Editing an antibody against a DUF7455 protein

The starting design is an antibody Fv, a heavy and a light variable domain, modelled against a DUF7455 domain-containing protein from Actinomycetota.

Starting design: VH: EVKLVESGGGLVQPGGSLRLACATSGFTFSDYTMSWVRQPPGKALEWLGFIRKKSLGETTEYSASVKGRFTISRDNSQSSLYLQMNTLRAEDSATYYCARVESKLGLVLDYWGQGTLVTVSA VL: DIVMTQSPSSLAVSAGEKVTMNCKSSQSLFQIFLDKNLLAWYQQKPGQSPKLLIYWASTRASGVPDRFTGSGSGTDFALTISSVQAEDLAVYYCKQSYSLSTFGGGTKLEIK

Target: MTENLLLTSSPLSALDRCDRCGAQAYVRAVMANGFELLFCAHHAKKYQDGLASTAARIDDETERLSAESTAK

Backbone model:
Amino acid sequence: MTENLLLTSSPLSALDRCDRCGAQAYVRAVMANGFELLFCAHHAKKYQDGLASTAARIDDETERLSAESTAK
Amino acid sequence: EVKLVESGGGLVQPGGSLRLACATSGFTFSDYTMSWVRQPPGKALEWLGFIRKKSLGETTEYSASVKGRFTISRDNSQSSLYLQMNTLRAEDSATYYCARVESKLGLVLDYWGQGTLVTVSA
Amino acid sequence: DIVMTQSPSSLAVSAGEKVTMNCKSSQSLFQIFLDKNLLAWYQQKPGQSPKLLIYWASTRASGVPDRFTGSGSGTDFALTISSVQAEDLAVYYCKQSYSLSTFGGGTKLEIK
């Protein structure tokens, strides 16, 4: 399953910041017209319906929040 | 310091092809979306397209004026951006600039090269 | 495609005067997900490459003098130079980045 490797985005890291507020980003929205928007979990949830209807692709890594917070 | 240098411009006949290069230094090239812009002599700037950074899959988008004739590519190991121009027309005569896209400032073109001149004439 | 219309196409003023030039888009540039207008201004002095002046419609780029002010929202934007200096001789372009990108036709500023 490597045929689309060049089409996949790199994972988000702590250096990736929400474009709305500057908190750590866990969601990337790749817009149909070629722009990238990054969101923290809060703003990704706030704009969920708008992003679902307008983005070409959503890379949602918010499961990392749940895994990290419940790891104990 | 960020530096962009275009090369490969010159005189070409209508219907011909030309490949422009943009050598970059002073930043991690693979972390940036890159764009081409042209300017016919004495005319306005015209955006041509971009190629996305490595983390976004290096996909391309083009203006309607060049889509299908021009191809943007990149070589991250050489920190270089390219523009392949095919089926050239007189209206493609212009100075061609490469520019770096800064997403954090609203997808602005924050650094530009000096330009390379392309002249398409019979 | 979003059409960007700049006016006037050219103007000439004396040093120290205030100038305002306008940029109008065929559709709103307000990106609701960012709460920002995706409009930038570029300055191109004779014989030079363009230089970023203003982003998000009204935020000055690093090193840009206070005399440059961007304003407007939605479809109507302006660049104001409060006291024009001789070195401000240039063509000024607006550019939208809401849907791919489009430059305006430019406003040429001359100092008489």

Antibody residues are always marked heavy or light and are numbered sequentially along each chain; unmarked residues belong to the target. The antibody straddles the turn and strand from N33 to L37. On one side, heavy K53 forms a salt bridge with E36. On the other, light F33 sits in a hydrophobic patch around L37, F39, Y47 and L51. All structures and effects on binding here come from computational prediction, not measurement.

The first mutant changes heavy G to T at position 57, light D to E at position 35 and light S to A at position 97. Heavy G57 grazes L7 and T8, light D35 pairs with R20, and light S97 rests on F35. The set is predicted to be harmless but no improvement, so the start remains the working design. The pose shifts: light E35 reaches K46 and Y47 as well as R20, while heavy K53 trades E36 for D16. Gains and losses may cancel.

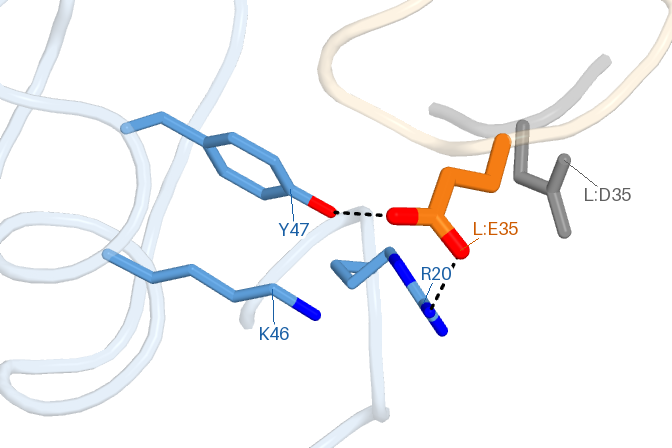
Light D to E at position 35 beside R20, K46 and Y47, with the old side chain gray, the new one orange and target residues blue. Only one of the repeated predictions is pictured each time, with dashes for its possible hydrogen bonds; some don't hold up in repeat predictions, and the text doesn't count them.

Next come heavy R to L at position 52, heavy S to R at position 55 and light S to G at position 99. Heavy R52 lies against G34, heavy S55 hydrogen-bonds through its backbone to S9 and S10, and light S99 skims N33 and F35. This mutant is predicted to be helpful and becomes the working design. Heavy R55 keeps the S10 bond and adds salt bridges to D16 and E36. That pairing plausibly outweighs repulsion from nearby R28, though no edit is tested separately.

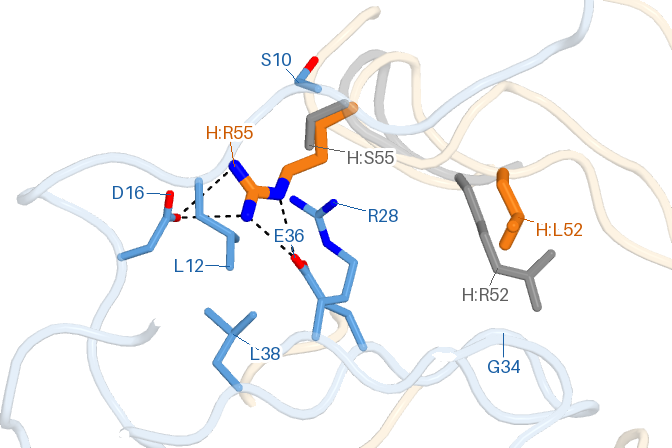
Heavy S to R at position 55 and R to L at position 52, with D16, R28, G34 and E36.

Consider heavy L to R at position 56, light F to W at position 33 and light L to I at position 34. Heavy L56 contacts R28, E36 and R57, light F33 occupies the hydrophobic patch, and light L34 meets D19, F35 and L37. The combination is predicted to be very harmful. No reliable placement emerges, so charge repulsion near R28 and crowding of the patch are only guesses.

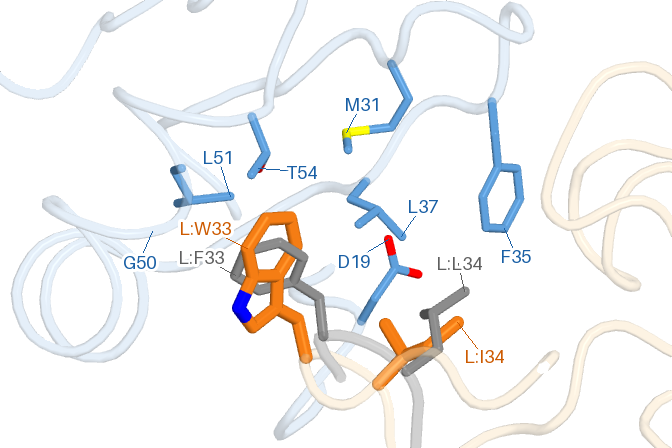
Light F to W at position 33 and L to I at position 34, near F35, L37 and L51.

Another mutant pairs heavy G to F at position 57 with light Y to L at position 98. The glycine brushes L7 through S9, and the tyrosine's backbone bonds to N33. Together they are predicted to be harmful. The N33 bond survives and the new ring covers L7 through S9 and R57, but heavy L56 leaves R28. The ring may displace its neighbor, or the tyrosine may be missed.

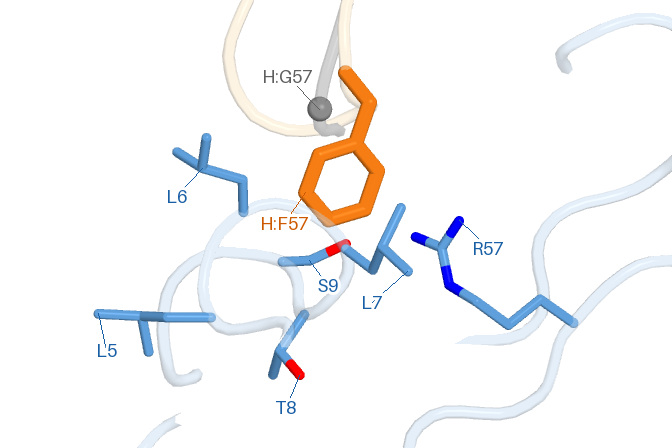
Heavy G to F at position 57, beside target L7, T8, S9 and R57.

Now take heavy G to I at position 57 alone, replacing the same lightly touching glycine. The edit is predicted to be harmless, with no real gain, and is not kept. The isoleucine leans on S9 and heavy L107 reaches G34, apparently to little effect.

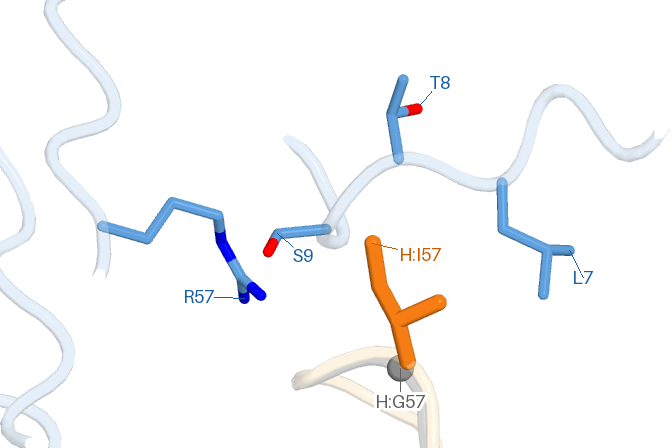
Heavy G to I at position 57, beside L7, T8 and S9.

Heavy S to N at position 103 replaces a serine that only brushes F35. This is predicted to be very helpful, and it joins the working design. Heavy N103 fits against F35 and E36 and hydrogen-bonds to the E36 backbone, while heavy L107 gains G34. The longer amide probably reaches a backbone group on the strand that serine cannot.

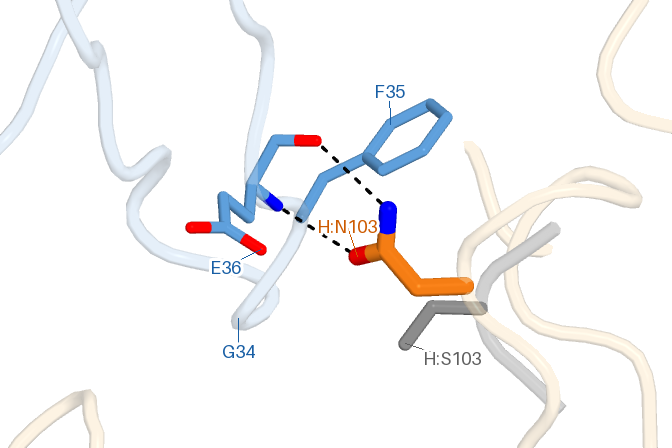
Heavy S to N at position 103, with G34, F35 and E36.

The next mutant has heavy F to N at position 50, heavy L to I at position 107 and light F to Y at position 33. Both heavy residues cover N33 and G34, heavy L107 also meets F35, and light F33 fills its patch. The result is predicted to be harmful. Heavy N50 and light Y33 bond to the backbones of N33 and L51 respectively, but heavy I107 retains only F35. New hydrogen bonds may not repay lost nonpolar contact.

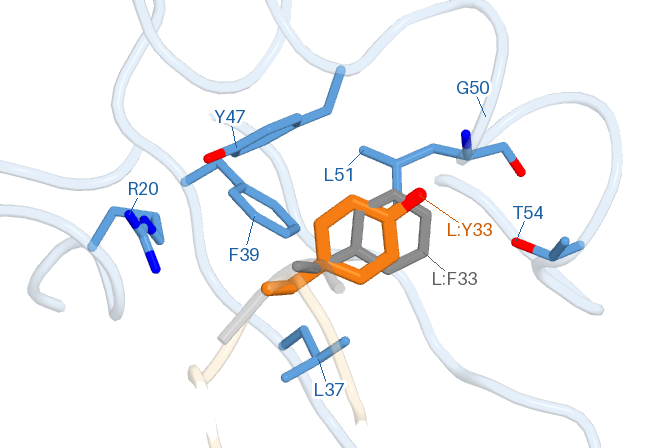
Light F to Y at position 33, among L37, F39, Y47 and L51.

Two neighbors change together: heavy L to I at position 56 and heavy G to I at position 57. The leucine rests on R28 and E36; the glycine grazes L7 and T8. Predicted to be helpful, both edits are carried forward. Heavy I56 adds V30 and a backbone bond to target R57, heavy I57 settles on L7 and T8, and light F33 gains M31. Since heavy I57 alone made no difference earlier, the benefit likely involves heavy I56 or the pairing, whose branched side chains may steady the loop.

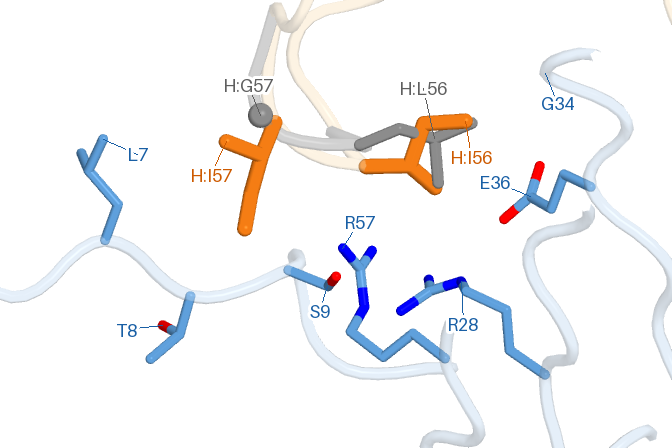
Heavy L to I at position 56 and G to I at position 57, near L7, T8, R28 and E36.

Now come heavy F to L at position 50, light F to D at position 33 and light L to M at position 100. The old residues respectively cover N33 and G34, fill the hydrophobic patch, and skim A32 and N33. This mutant is predicted to be very harmful. It cannot be placed with confidence; burying a charge in the patch is a plausible but unisolated cause.

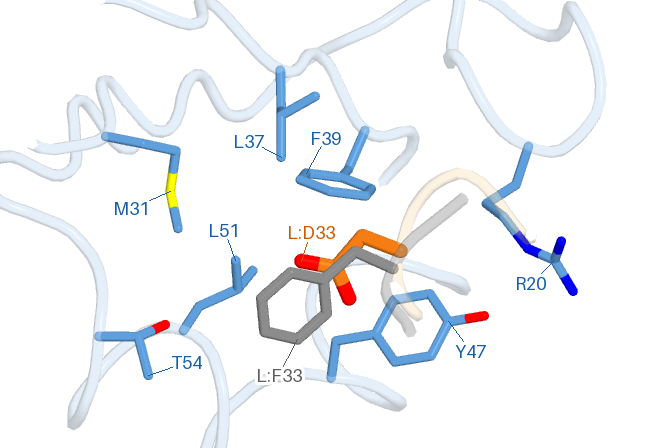
Light F to D at position 33, laid onto the earlier pose beside L37, F39 and Y47.

Heavy K to G at position 53 replaces a lysine that lies along E36 and pairs with its charge. The edit is predicted to be harmful. Glycine makes no lasting contact, and heavy F50, heavy I56 and heavy L107 also lose interactions. The lysine probably both complements the acid and helps seat the antibody.

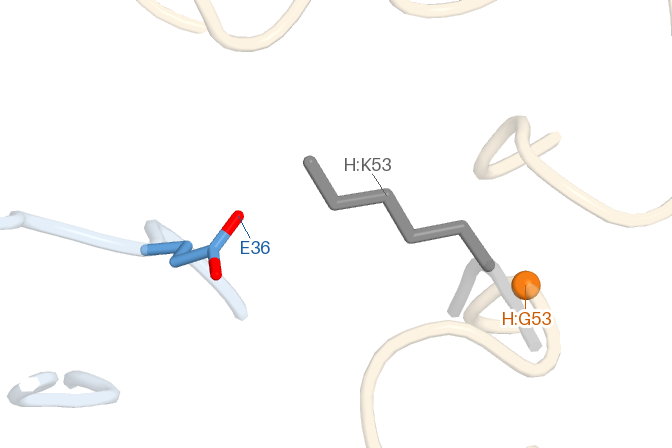
Heavy K to G at position 53, beside E36.

In the heavy chain, take R to S at position 55, I to L at position 56 and L to A at position 107. The arginine pairs with D16 and E36, the isoleucine contacts R28, V30 and E36, and the leucine spans N33 to F35. The set is predicted to be very harmful. Heavy L56 preserves its predecessor's contacts, so suspicion falls on heavy S55, which lacks the salt bridges, and heavy A107, which reaches only F35.

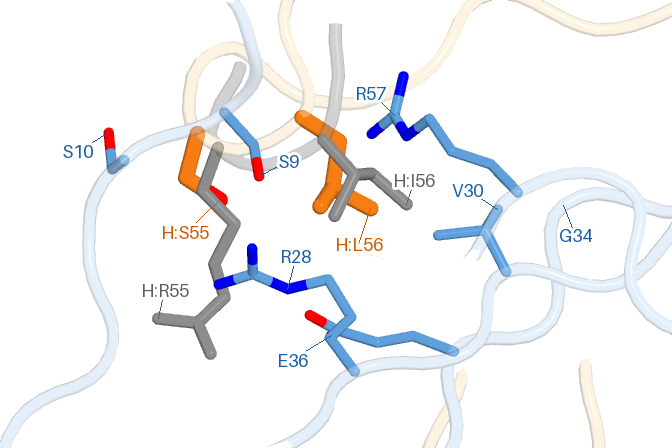
Heavy I to L at position 56 and R to S at position 55, with S10, R28, V30 and E36.

Another mutant combines heavy L to I at position 52, heavy L to Y at position 107 and light Y to D at position 98. The originals touch G34, N33 through F35, and N33 respectively. These edits are predicted to be very harmful. With no trustworthy pose, contacts cannot explain why, though the turn may not accommodate extra bulk or charge.

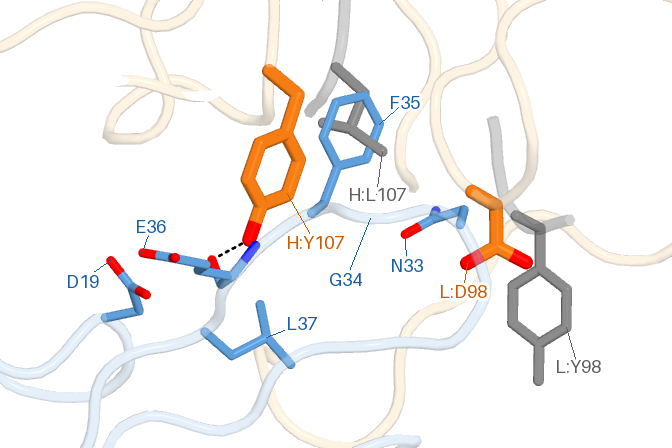
Heavy L to Y at position 107 and light Y to D at position 98, around N33, G34 and F35.

Next, the heavy chain receives I to G at position 57, N to H at position 103 and L to G at position 107. The isoleucine rests on L7 and T8, the asparagine bonds to the E36 backbone, and the leucine covers the turn. The effect is predicted to be very harmful. All the replacements make only glancing contact, suggesting that the lost hydrogen bond and nonpolar cover are costly together.

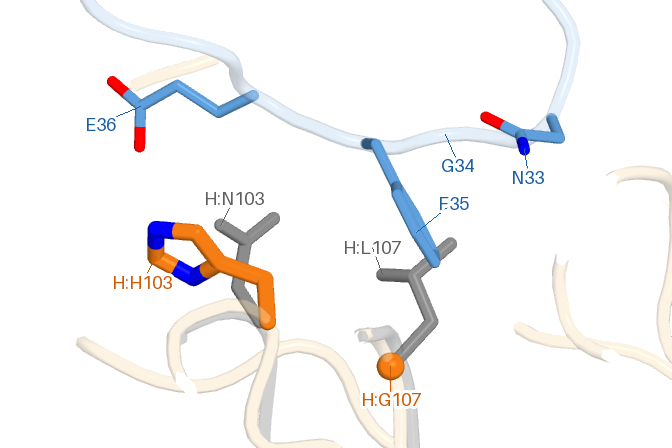
Heavy N to H at position 103 and L to G at position 107, along N33 through E36.

Consider the adjacent heavy edits R to Y at position 55, I to V at position 56 and I to V at position 57. This stretch holds L7, T8, S10, D16, R28, V30, E36 and R57 of the target. The mutant is predicted to be very harmful. Heavy Y55 and heavy V56 merely graze the area around T8, and heavy V57 meets L5. Without its salt bridges, the loop may slide off the strands.

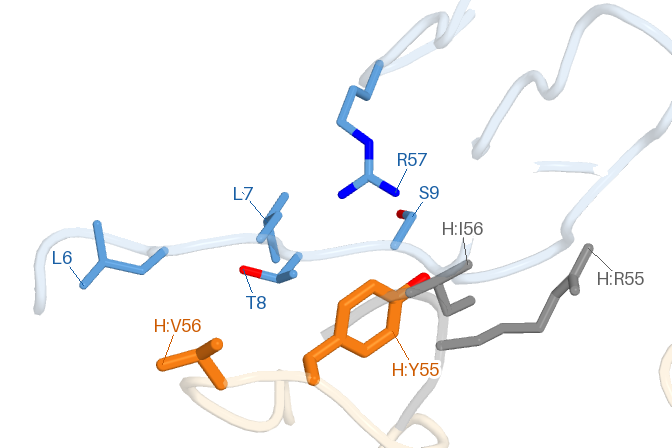
Heavy R to Y at position 55 and I to V at position 56 near T8 and S9, with the old binder laid onto the new pose.

A further mutant carries heavy L to T at position 52, light F to Y at position 33 and light G to P at position 99. Heavy L52 rests on G34, light F33 fills the patch, and light G99 brushes N33. The combination is predicted to be very harmful. Light P99 gains a backbone bond to N33, but heavy T52 loosens from G34, light Y33 loses M31 and G50, and heavy I56 leaves R28. Poorer packing is the likely cost, with no single edit clearly responsible.

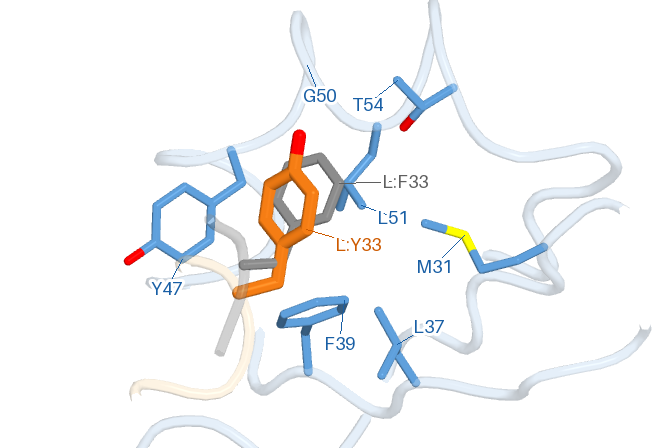
Light F to Y at position 33, with M31, L37, F39, Y47 and L51.

The working design is thus the best overall, predicted to bind far better than the start. Its new residues are heavy L52, heavy R55, heavy I56, heavy I57, heavy N103 and light G99.

Final design: VH: EVKLVESGGGLVQPGGSLRLACATSGFTFSDYTMSWVRQPPGKALEWLGFILKKRIIETTEYSASVKGRFTISRDNSQSSLYLQMNTLRAEDSATYYCARVENKLGLVLDYWGQGTLVTVSA VL: DIVMTQSPSSLAVSAGEKVTMNCKSSQSLFQIFLDKNLLAWYQQKPGQSPKLLIYWASTRASGVPDRFTGSGSGTDFALTISSVQAEDLAVYYCKQSYGLSTFGGGTKLEIK

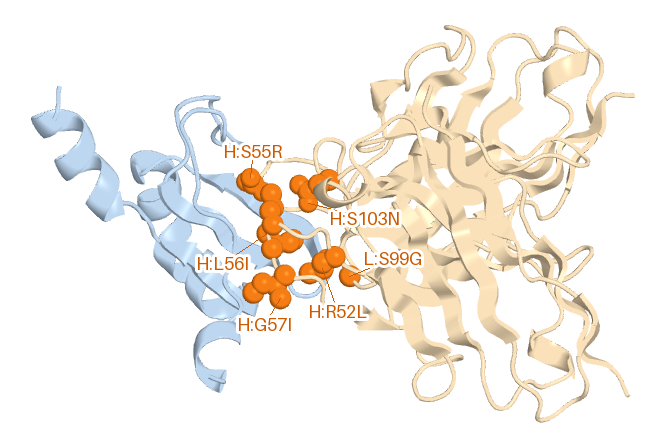
The final complex, target pale blue and binder pale orange, with side chains that differ from the start as orange spheres.

The predictions favor a binder that engages both the charge and the backbone of E36. The clearest evidence, from single edits, supports lysine at heavy 53 and asparagine at heavy 103. Combined edits suggest arginine at heavy 55 for D16 and E36, and isoleucines at heavy 56 and 57 for the neighboring strand and loop. They also favor nonpolar cover over N33 to F35, from heavy F50, heavy L52 and heavy L107, and phenylalanine at light 33 in the hydrophobic patch. They argue against removing the positive charges facing E36, shrinking or enlarging heavy L107, and putting polar or bulkier groups at light 33.